The target was a CinA C-terminal domain-containing protein, with this sequence: MKTYSDIPEIVISKLLTAHRCTISVAESCTGGRIMDKLTNIPGSSDYFMGGVVAYSNEAKIRLLGVDESTLREHGAVSHAVAVEMARGVREKFVTDIGVSTTGIAGPTGGTSTKPVGLVYIGLSTPDFDTAYEFRFDGGRWLIKEHASIVAIQKVIEYLSTK

The starting binder was a nanobody, numbered sequentially along its chain: DVQLVESGGGLVQAGGSLRLSCAASGFTFSSRVIYWGRQAPGKGREWVSGIGISGRSTYYASSVKGRFTISRDNAKNTLYLQMNNLKPEDTALYYCATNWYPGAFGRKSPKYWGQGTQVTVSS

Here is the predicted structure of the unmutated complex.
């Protein structure tokens, strides 16, 4: 992967523009940070169609179409829910790419099997739907910040292979 | 080799209806967002409508909302535009497209688009 010298939101703006691709975002644990970063770029309304902060299971179901059985079987912080969130927001905003975050920012809410810092980043594209599992360190703010940056970096990685 | 082929255009009286079709090939149709656009003589390109990958989410330009209905049949790799209550100002070359910016219509062309089908609405 090439090292870039610009901040992630500048790099993604160039790639989305070059490919004439649109993006939408479904955020849970990151609380709107991805959307905030994307909108820092003047002209981002060309490729950023919008997003949802789905902070409850009910919001994931109602706004993103996450299957209630998937939430029951795997929990909200899971590969399957991250995929469904990314696919759901992509459909809702009619975009080429959907990206999602769901995880445990802490300081509470972790378990032995799903610890604080666990974050799934979902990615739905014309080529594939998947999610990536991360365990971020630091406190609540750093976990949210790093998850937001890495979510943008995963889109950059996808677009760079095109 | 994305190919998009429009059909169903023609001459129609004001107040009439037409249904346009777009046959798609060379890509996985069901995984792509698809749009209708149009271009009237002497005018820039205008984004008309878009539809999400499943067909459940649809978007329309304000000039056509309530009169036009976009739909897709992913089994047939076909996009549709039902146009009702047609007006003379709807006269244009209609084309389907992918990889386009709804917010940049008229400023940027779609990456892939068809040759179009002519719709002429007489008064």
């Amino acid at each position: 992967m090439k090292t870039y010298s610009d901040i992630p939101e500048i790099v993604i703006s160039k790639l989305l523009t070059a490919h004439r691709c649109t993006i939408s975002v479904a955020e849970s644990c990151t609380g709107g940070r991805i959307m905030d970063k994307l909108t820092n770029i003047p002209g981002s309304s060309d490729y950023f169609m919008g997003g949802v902060v789905a902070y409850s299971n009910e919001a994931k179901i109602r706004l993103l179409g996450v299957d209630e059985s998937t939430l029951r079987e795997h929990g909200a912080v899971s590969h399957a829910v991250a995929v469904e969130m990314a696919r759901g927001v992509r459909e809702k905003f009619v975009t080429d790419i959907g990206v999602s975050t769901t995880g445990i920012a802490g300081p509470t809410g972790g378990t032995s099997t799903k610890p604080v810092g666990l974050v799934y980043i979902g990615l739905s594209t014309p080529d594939f739907d998947t999610a990536y599992e991360f365990r971020f360190d630091g406190g609540r703010w750093l976990i949210k910040e790093h998850a937001s940056i890495v979510a943008i970096q995963k889109v950059i990685e996808y677009l760079s292979t095109k | 080799d994305v190919q998009l082929v429009e059909s169903g255009g023609g001459l129609v009286q004001a107040g009439g209806s037409l249904r346009l079709s777009c046959a798609a090939s060379g890509f996985t149709f069901s995984s792509r967002v698809i749009y209708w656009g149009r271009q009237a003589p002497g005018k820039g390109r205008e984004w008309v409508s878009g539809i999400g990958i499943s067909g459940r989410s649809t978007y329309y330009a304000s000039s056509v909302k309530g009169r036009f209905t976009i739909s897709r049949d992913n089994a047939k790799n076909t996009l549709y535009l039902q146009m009702n209550n047609l007006k003379p100002e709807d006269t244009a070359l209609y084309y389907c497209a992918t990889n386009w910016y709804p917010g940049a219509f008229g400023r940027k062309s779609p990456k892939y688009w068809g040759q179009g089908t002519q719709v002429t609405v007489s008064s």

Nothing was measured in the laboratory; all structures and effects on binding were computed.

Design 1 combined V33->T, G52->W, A104->D and R107->I. In the starting binder, V33 lay against target V94 and T95, R107 formed a salt bridge with target D46, and G52 and A104 made only glancing contact. The variant was a far poorer predicted binder, so the start remained the working design. It could not be placed reliably on the target. Crowding by tryptophan or loss of the salt bridge may have contributed.

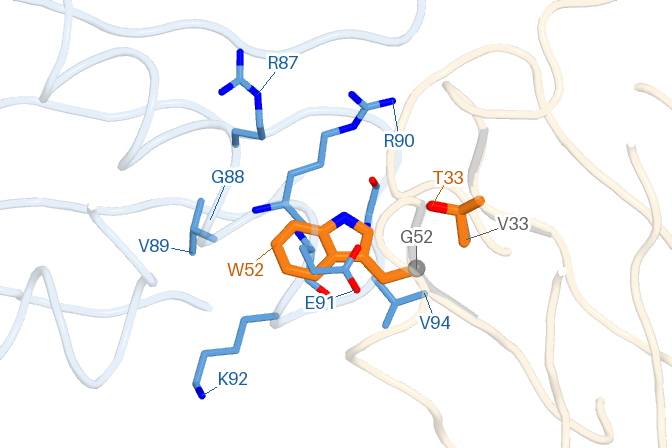
G52->W and V33->T are overlaid on the earlier pose near target E91, V94 and T95, with old side chains gray, new ones orange and target residues blue. Each close-up shows one of several predicted models, with close polar atoms joined by dashes; some don't hold up in repeat predictions, and the text doesn't count them.

Design 2 carried R32->Y, V33->W, I51->F and G103->K. Binder R32 had rested on target P126 and V33 on target V94 and T95, while I51 and G103 scarcely reached the surface. This set came out far behind in the prediction, and its binding position was uncertain. The added aromatic bulk may not have fitted, although no mutation could be singled out.

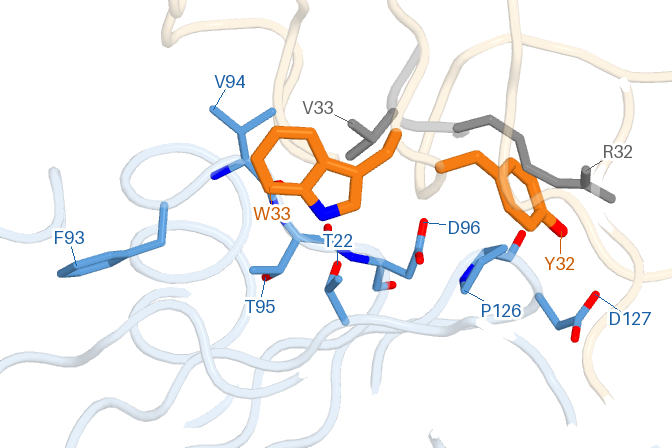
V33->W and R32->Y are overlaid on the earlier pose beside target V94, T95 and P126.

Design 3 made N99->W and R107->Y in CDR3. Binder N99 had hydrogen-bonded to the backbone of target H19 and leaned on target R20, and R107 had paired with target D46. The modelled interface deteriorated sharply, leaving no trustworthy arrangement. The aromatic rings probably could not replace one or both polar interactions.

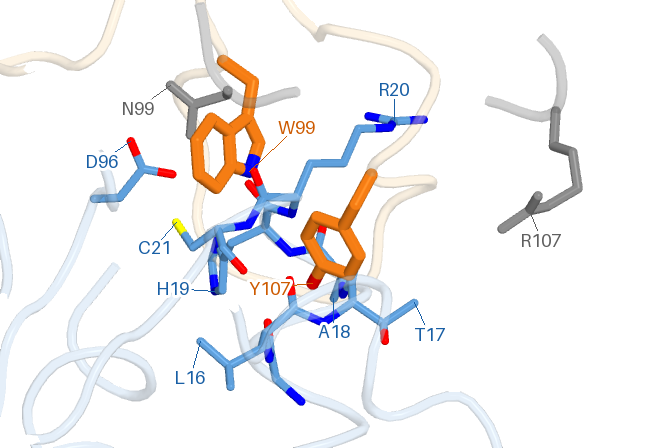
N99->W and R107->Y are superimposed on the earlier pose, with target H19, R20 and C21.

Design 4 changed only R32->L, at the binder residue that touched target P126. The mutation was predicted to be very harmful. No dependable complex emerged, and the modest original contact did not explain so large a loss.

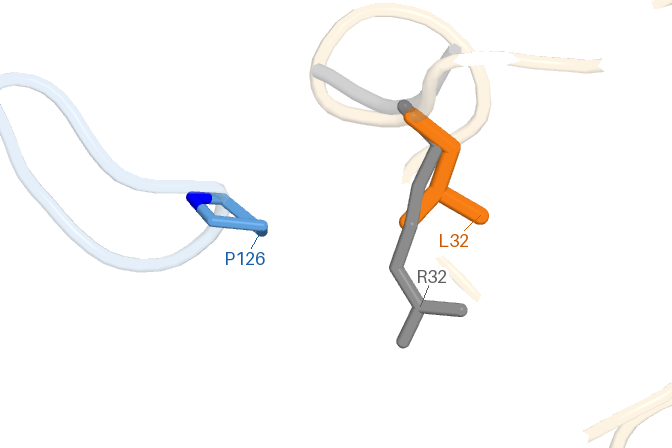
R32->L is superimposed on the earlier pose next to target P126.

Design 5 introduced S31->R in CDR1. The serine had touched target P126, hydrogen-bonded to its backbone, and used its own backbone to bond with target R90. The mutation was predicted to boost binding greatly, and this became the working design. Arginine kept those contacts, added hydrogen bonds to the backbone of target T125 and F128, lay along D127 and F128, and formed a salt bridge with D129. Its reach and charged, hydrogen-donating tip apparently outweighed repulsion from nearby target R90.

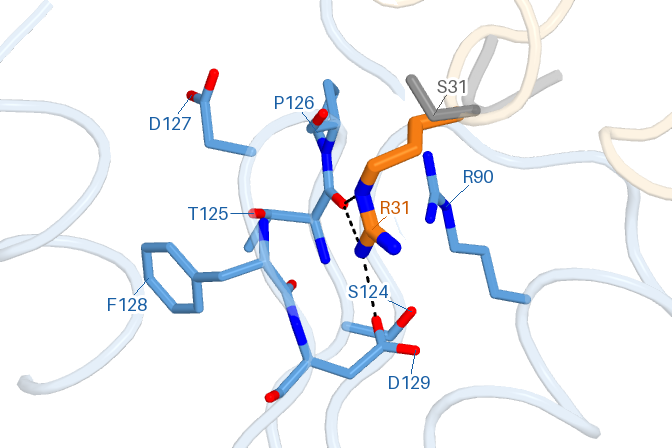
S31->R is shown with target R90, T125, P126, F128 and D129.

Design 6 brought together R31->K, I53->S, Y101->K and K108->R. Besides the R31 network, these involved the contacts of I53 with target R90 and E91, the packing of Y101 on target R20, C21, T22, D46 and Y47, and a salt bridge from K108 to target D46. The design fell far behind in the prediction. K31 lacked the bridge to target D129 and the bonds to the target backbone, S53 stopped packing on target R90, and R108 only grazed the surface. K101 paired with target D46 but lost most of the tyrosine's packing. Positive charge alone seemed unable to reproduce the contacts of R31, though any of these losses could have mattered.

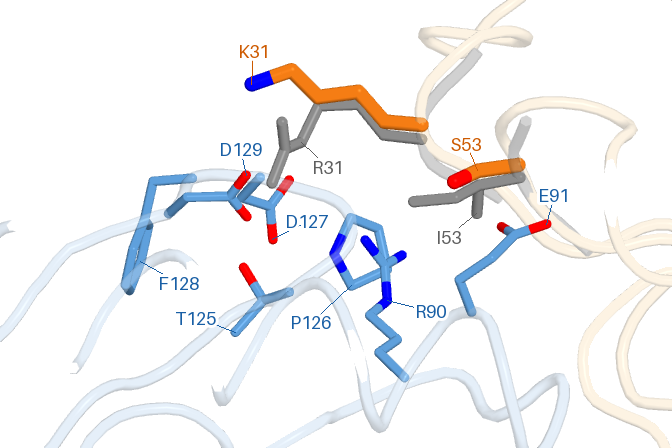
R31->K and I53->S are shown with target R90, E91, P126 and D129.

Design 7 comprised R31->S, I34->M, S109->D and P110->A. Binder R31 had held the target segment from T125 to D129, and the S109 backbone had bonded to target R20. P110 merely brushed that arginine, and I34 had no consistent contact. These mutations were predicted to diminish binding severely, and gave no credible placement. Given design 5, losing R31 was a likely contributor.

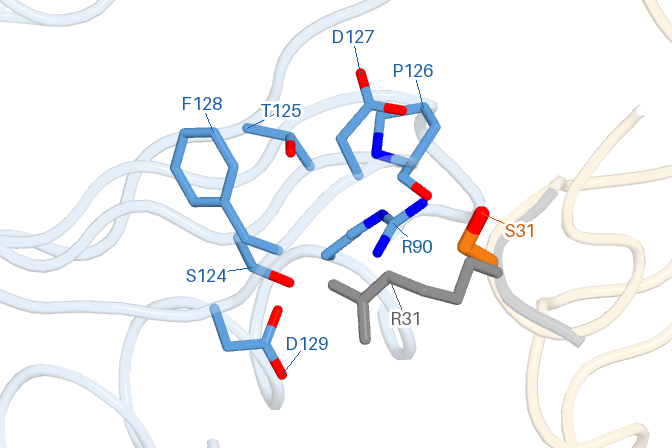
R31->S is overlaid on the earlier pose near target P126, F128 and D129.

Design 8 joined R31->S and S109->D with S57->T and W100->D. The first two positions had the contacts just described, while binder S57 had hydrogen-bonded to target E91 and W100 had skimmed target R20 and T22. It was a much poorer predicted binder, with an unresolved orientation. The missing arginine was again a suspect, as were the added negative charges.

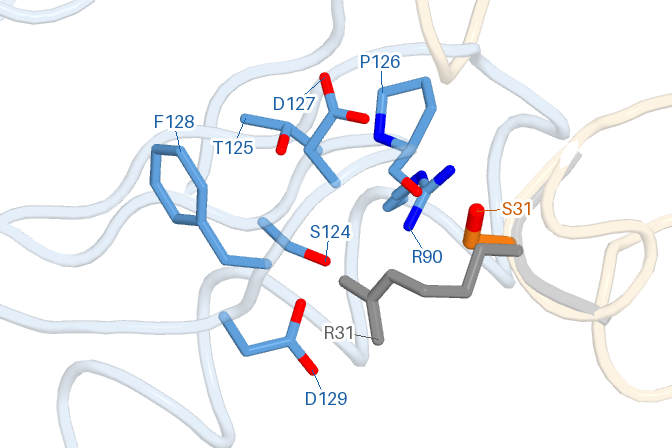
R31->S is laid onto the earlier pose beside target R90, P126 and D129.

Design 9 paired S54->E with K108->R. Binder S54 had hydrogen-bonded to target E91, and K108 had formed a salt bridge with target D46. The modelled interface improved, and both mutations entered the working design. E54 made a salt bridge with target R87 and lay against target E91 despite their like charges. Binder R56 also settled against that glutamate, and R108 preserved the bridge to target D46. The new ion pair was a plausible cause, but neither mutation was tested alone.

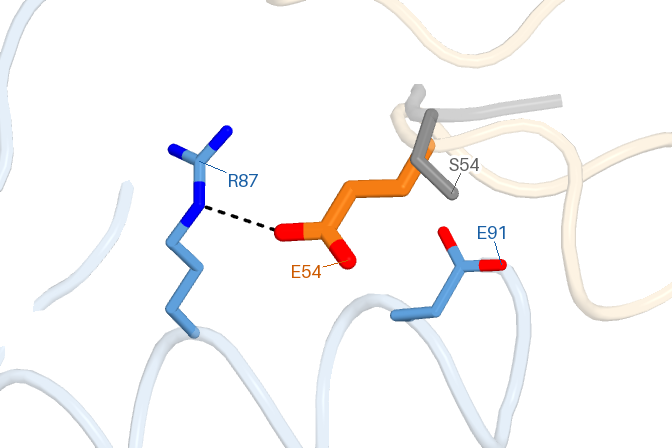
S54->E is shown with target R87 and E91.

Design 10 made S57->Q and Y101->L. Binder S57 had bonded to target E91, while Y101 had bonded to the backbone of target L16 and T17 and lain against R20, T22, D46 and Y47. Together the mutations were predicted to be harmless but no real help, and the working design stayed unchanged. Q57 rested on target E91 and V94, and L101 on target T17, R20, C21, D46 and Y47. Binder A104 gained contact with target D46, while R108 lost its salt bridge there. New packing perhaps balanced the lost polar interactions.

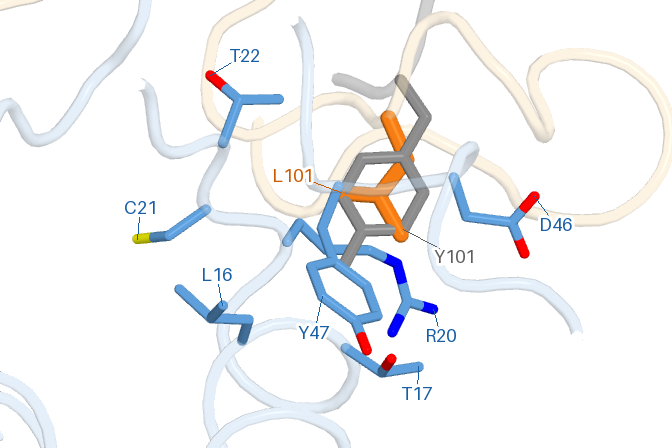
Y101->L is shown among target L16, T17, R20, D46 and Y47.

Design 11 combined the reversions R31->S, E54->S and R108->K with P102->D. Binder R31, E54 and R108 had paired with target D129, R87 and D46, respectively, and P102 had lightly touched target T22 and M49. The combination was predicted to be highly harmful, and no reliable complex was obtained. It amounted to the starting binder plus P102->D, so surrendering the earlier gains probably mattered, and replacing a rigid proline with a charged residue may have added to the loss.

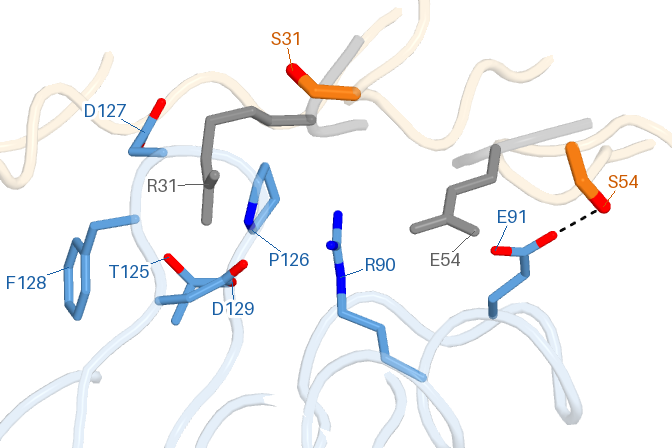
R31->S and E54->S are shown with target R90, E91, P126 and D129.

Design 12 contained E54->S, S57->Q, Y101->L and G103->N. Binder E54 had paired with target R87, S57 had bonded to target E91, Y101 had occupied the patch around target R20 and Y47, and G103 had no lasting contact. It came out ahead in the prediction and became the working design. Q57 and L101 packed as in design 10, S54 hydrogen-bonded to target E91, and N103 bonded to the backbone of target S45. Elsewhere, binder W100 gained a backbone-to-backbone bond with target R20, K111 bonded to target H19, and A104 met target D46, while I53 and R56 lost contacts with target E91. Only E54->S and G103->N distinguished this from design 10, suggesting that one or both helped in this setting, perhaps by seating CDR3 better.

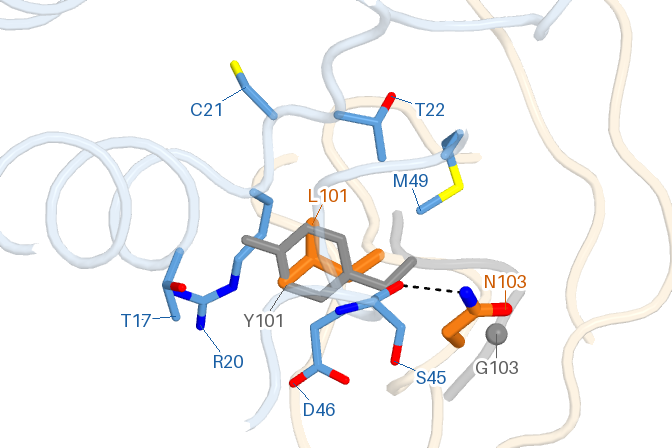
Y101->L and G103->N are shown with target T17, R20, S45 and D46.

Design 13 tested N99->R alone, replacing the binder asparagine that bonded to the backbone of target H19 and lay against target R20. Predicted binding diminished greatly, and the binder had no well-defined position. Together with design 3, this suggested that the site had little room for large side chains. Arginine may also have been repelled by target R20.

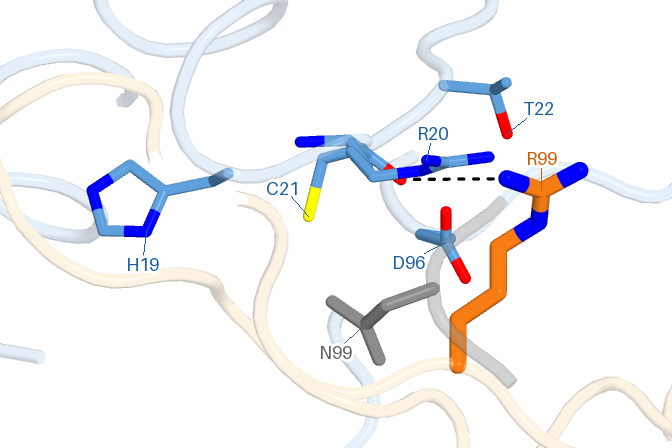
N99->R is overlaid on the earlier pose near target H19, R20 and C21.

Design 14 made the reversions R31->S and L101->Y. Binder R31 had engaged target T125, P126, F128 and D129, and L101 had covered target T17, R20, C21, D46 and Y47. The modelled interface deteriorated greatly. S31 retained contact only with target R90 and P126. Y101 bonded to the target backbone and R108 regained its bridge to target D46, but binder W100 and K111 lost their hydrogen bonds. Because tyrosine and leucine had fared similarly in design 10, albeit alongside another mutation, losing R31 was the likelier cause.

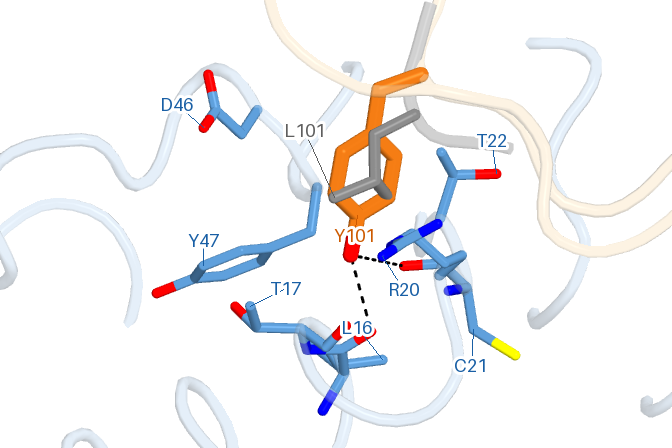
L101->Y is shown among target L16, T17, C21, D46 and Y47.

Design 15 made the single mutation R31->V, at the binder residue that bridged to target D129 and bonded to the neighboring backbone. It was a far poorer predicted binder and could not be positioned with confidence. A short, nonpolar valine presumably could replace neither the salt bridge nor the side-chain hydrogen bonds.

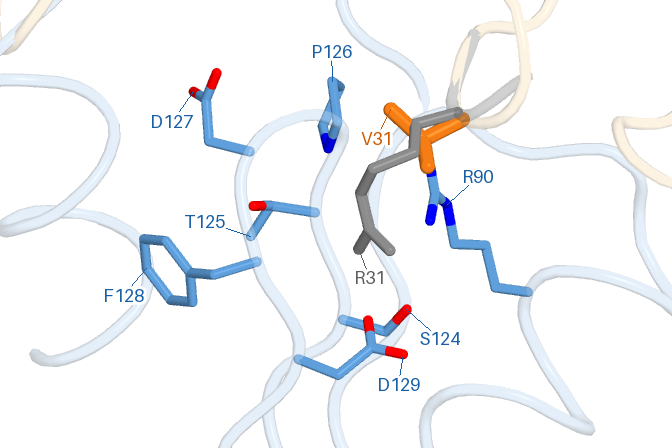
R31->V is overlaid on the earlier pose beside target T125, P126, F128 and D129.

Design 12 was the best overall, a far better predicted binder than the start, with a confidently modelled interface. It carried S31->R, S57->Q, Y101->L, G103->N and K108->R, giving this sequence: DVQLVESGGGLVQAGGSLRLSCAASGFTFSRRVIYWGRQAPGKGREWVSGIGISGRQTYYASSVKGRFTISRDNAKNTLYLQMNNLKPEDTALYYCATNWLPNAFGRRSPKYWGQGTQVTVSS

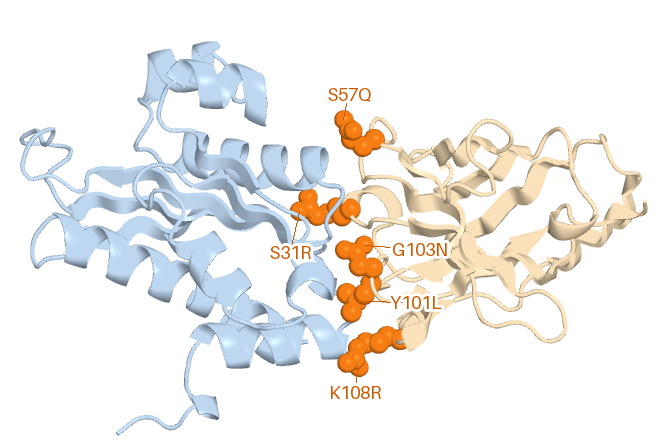
The final complex shows the target in pale blue and the binder in pale orange, with side chains that differ from the start as orange spheres.

Above all, the predictions favored arginine at binder position 31, where it reached target D129 and the adjacent backbone. They also favored keeping R32 beside target P126 and the compact, polar N99 beside target H19 and R20. Evidence elsewhere came from combined mutations and retained contacts, and was less direct. It supported a small hydrophobic residue at binder position 33 against target V94 and T95, polar residues at 54 and 57 near target E91, and leucine or tyrosine at 101 against target R20 and Y47. It also supported asparagine at binder position 103 by target S45 and a positive charge at 107 facing target D46. The predictions disfavored replacing R31, putting leucine at 32 or enlarging residue 99, as well as combinations that placed tryptophan at 33 or 52 or added aspartate to CDR3.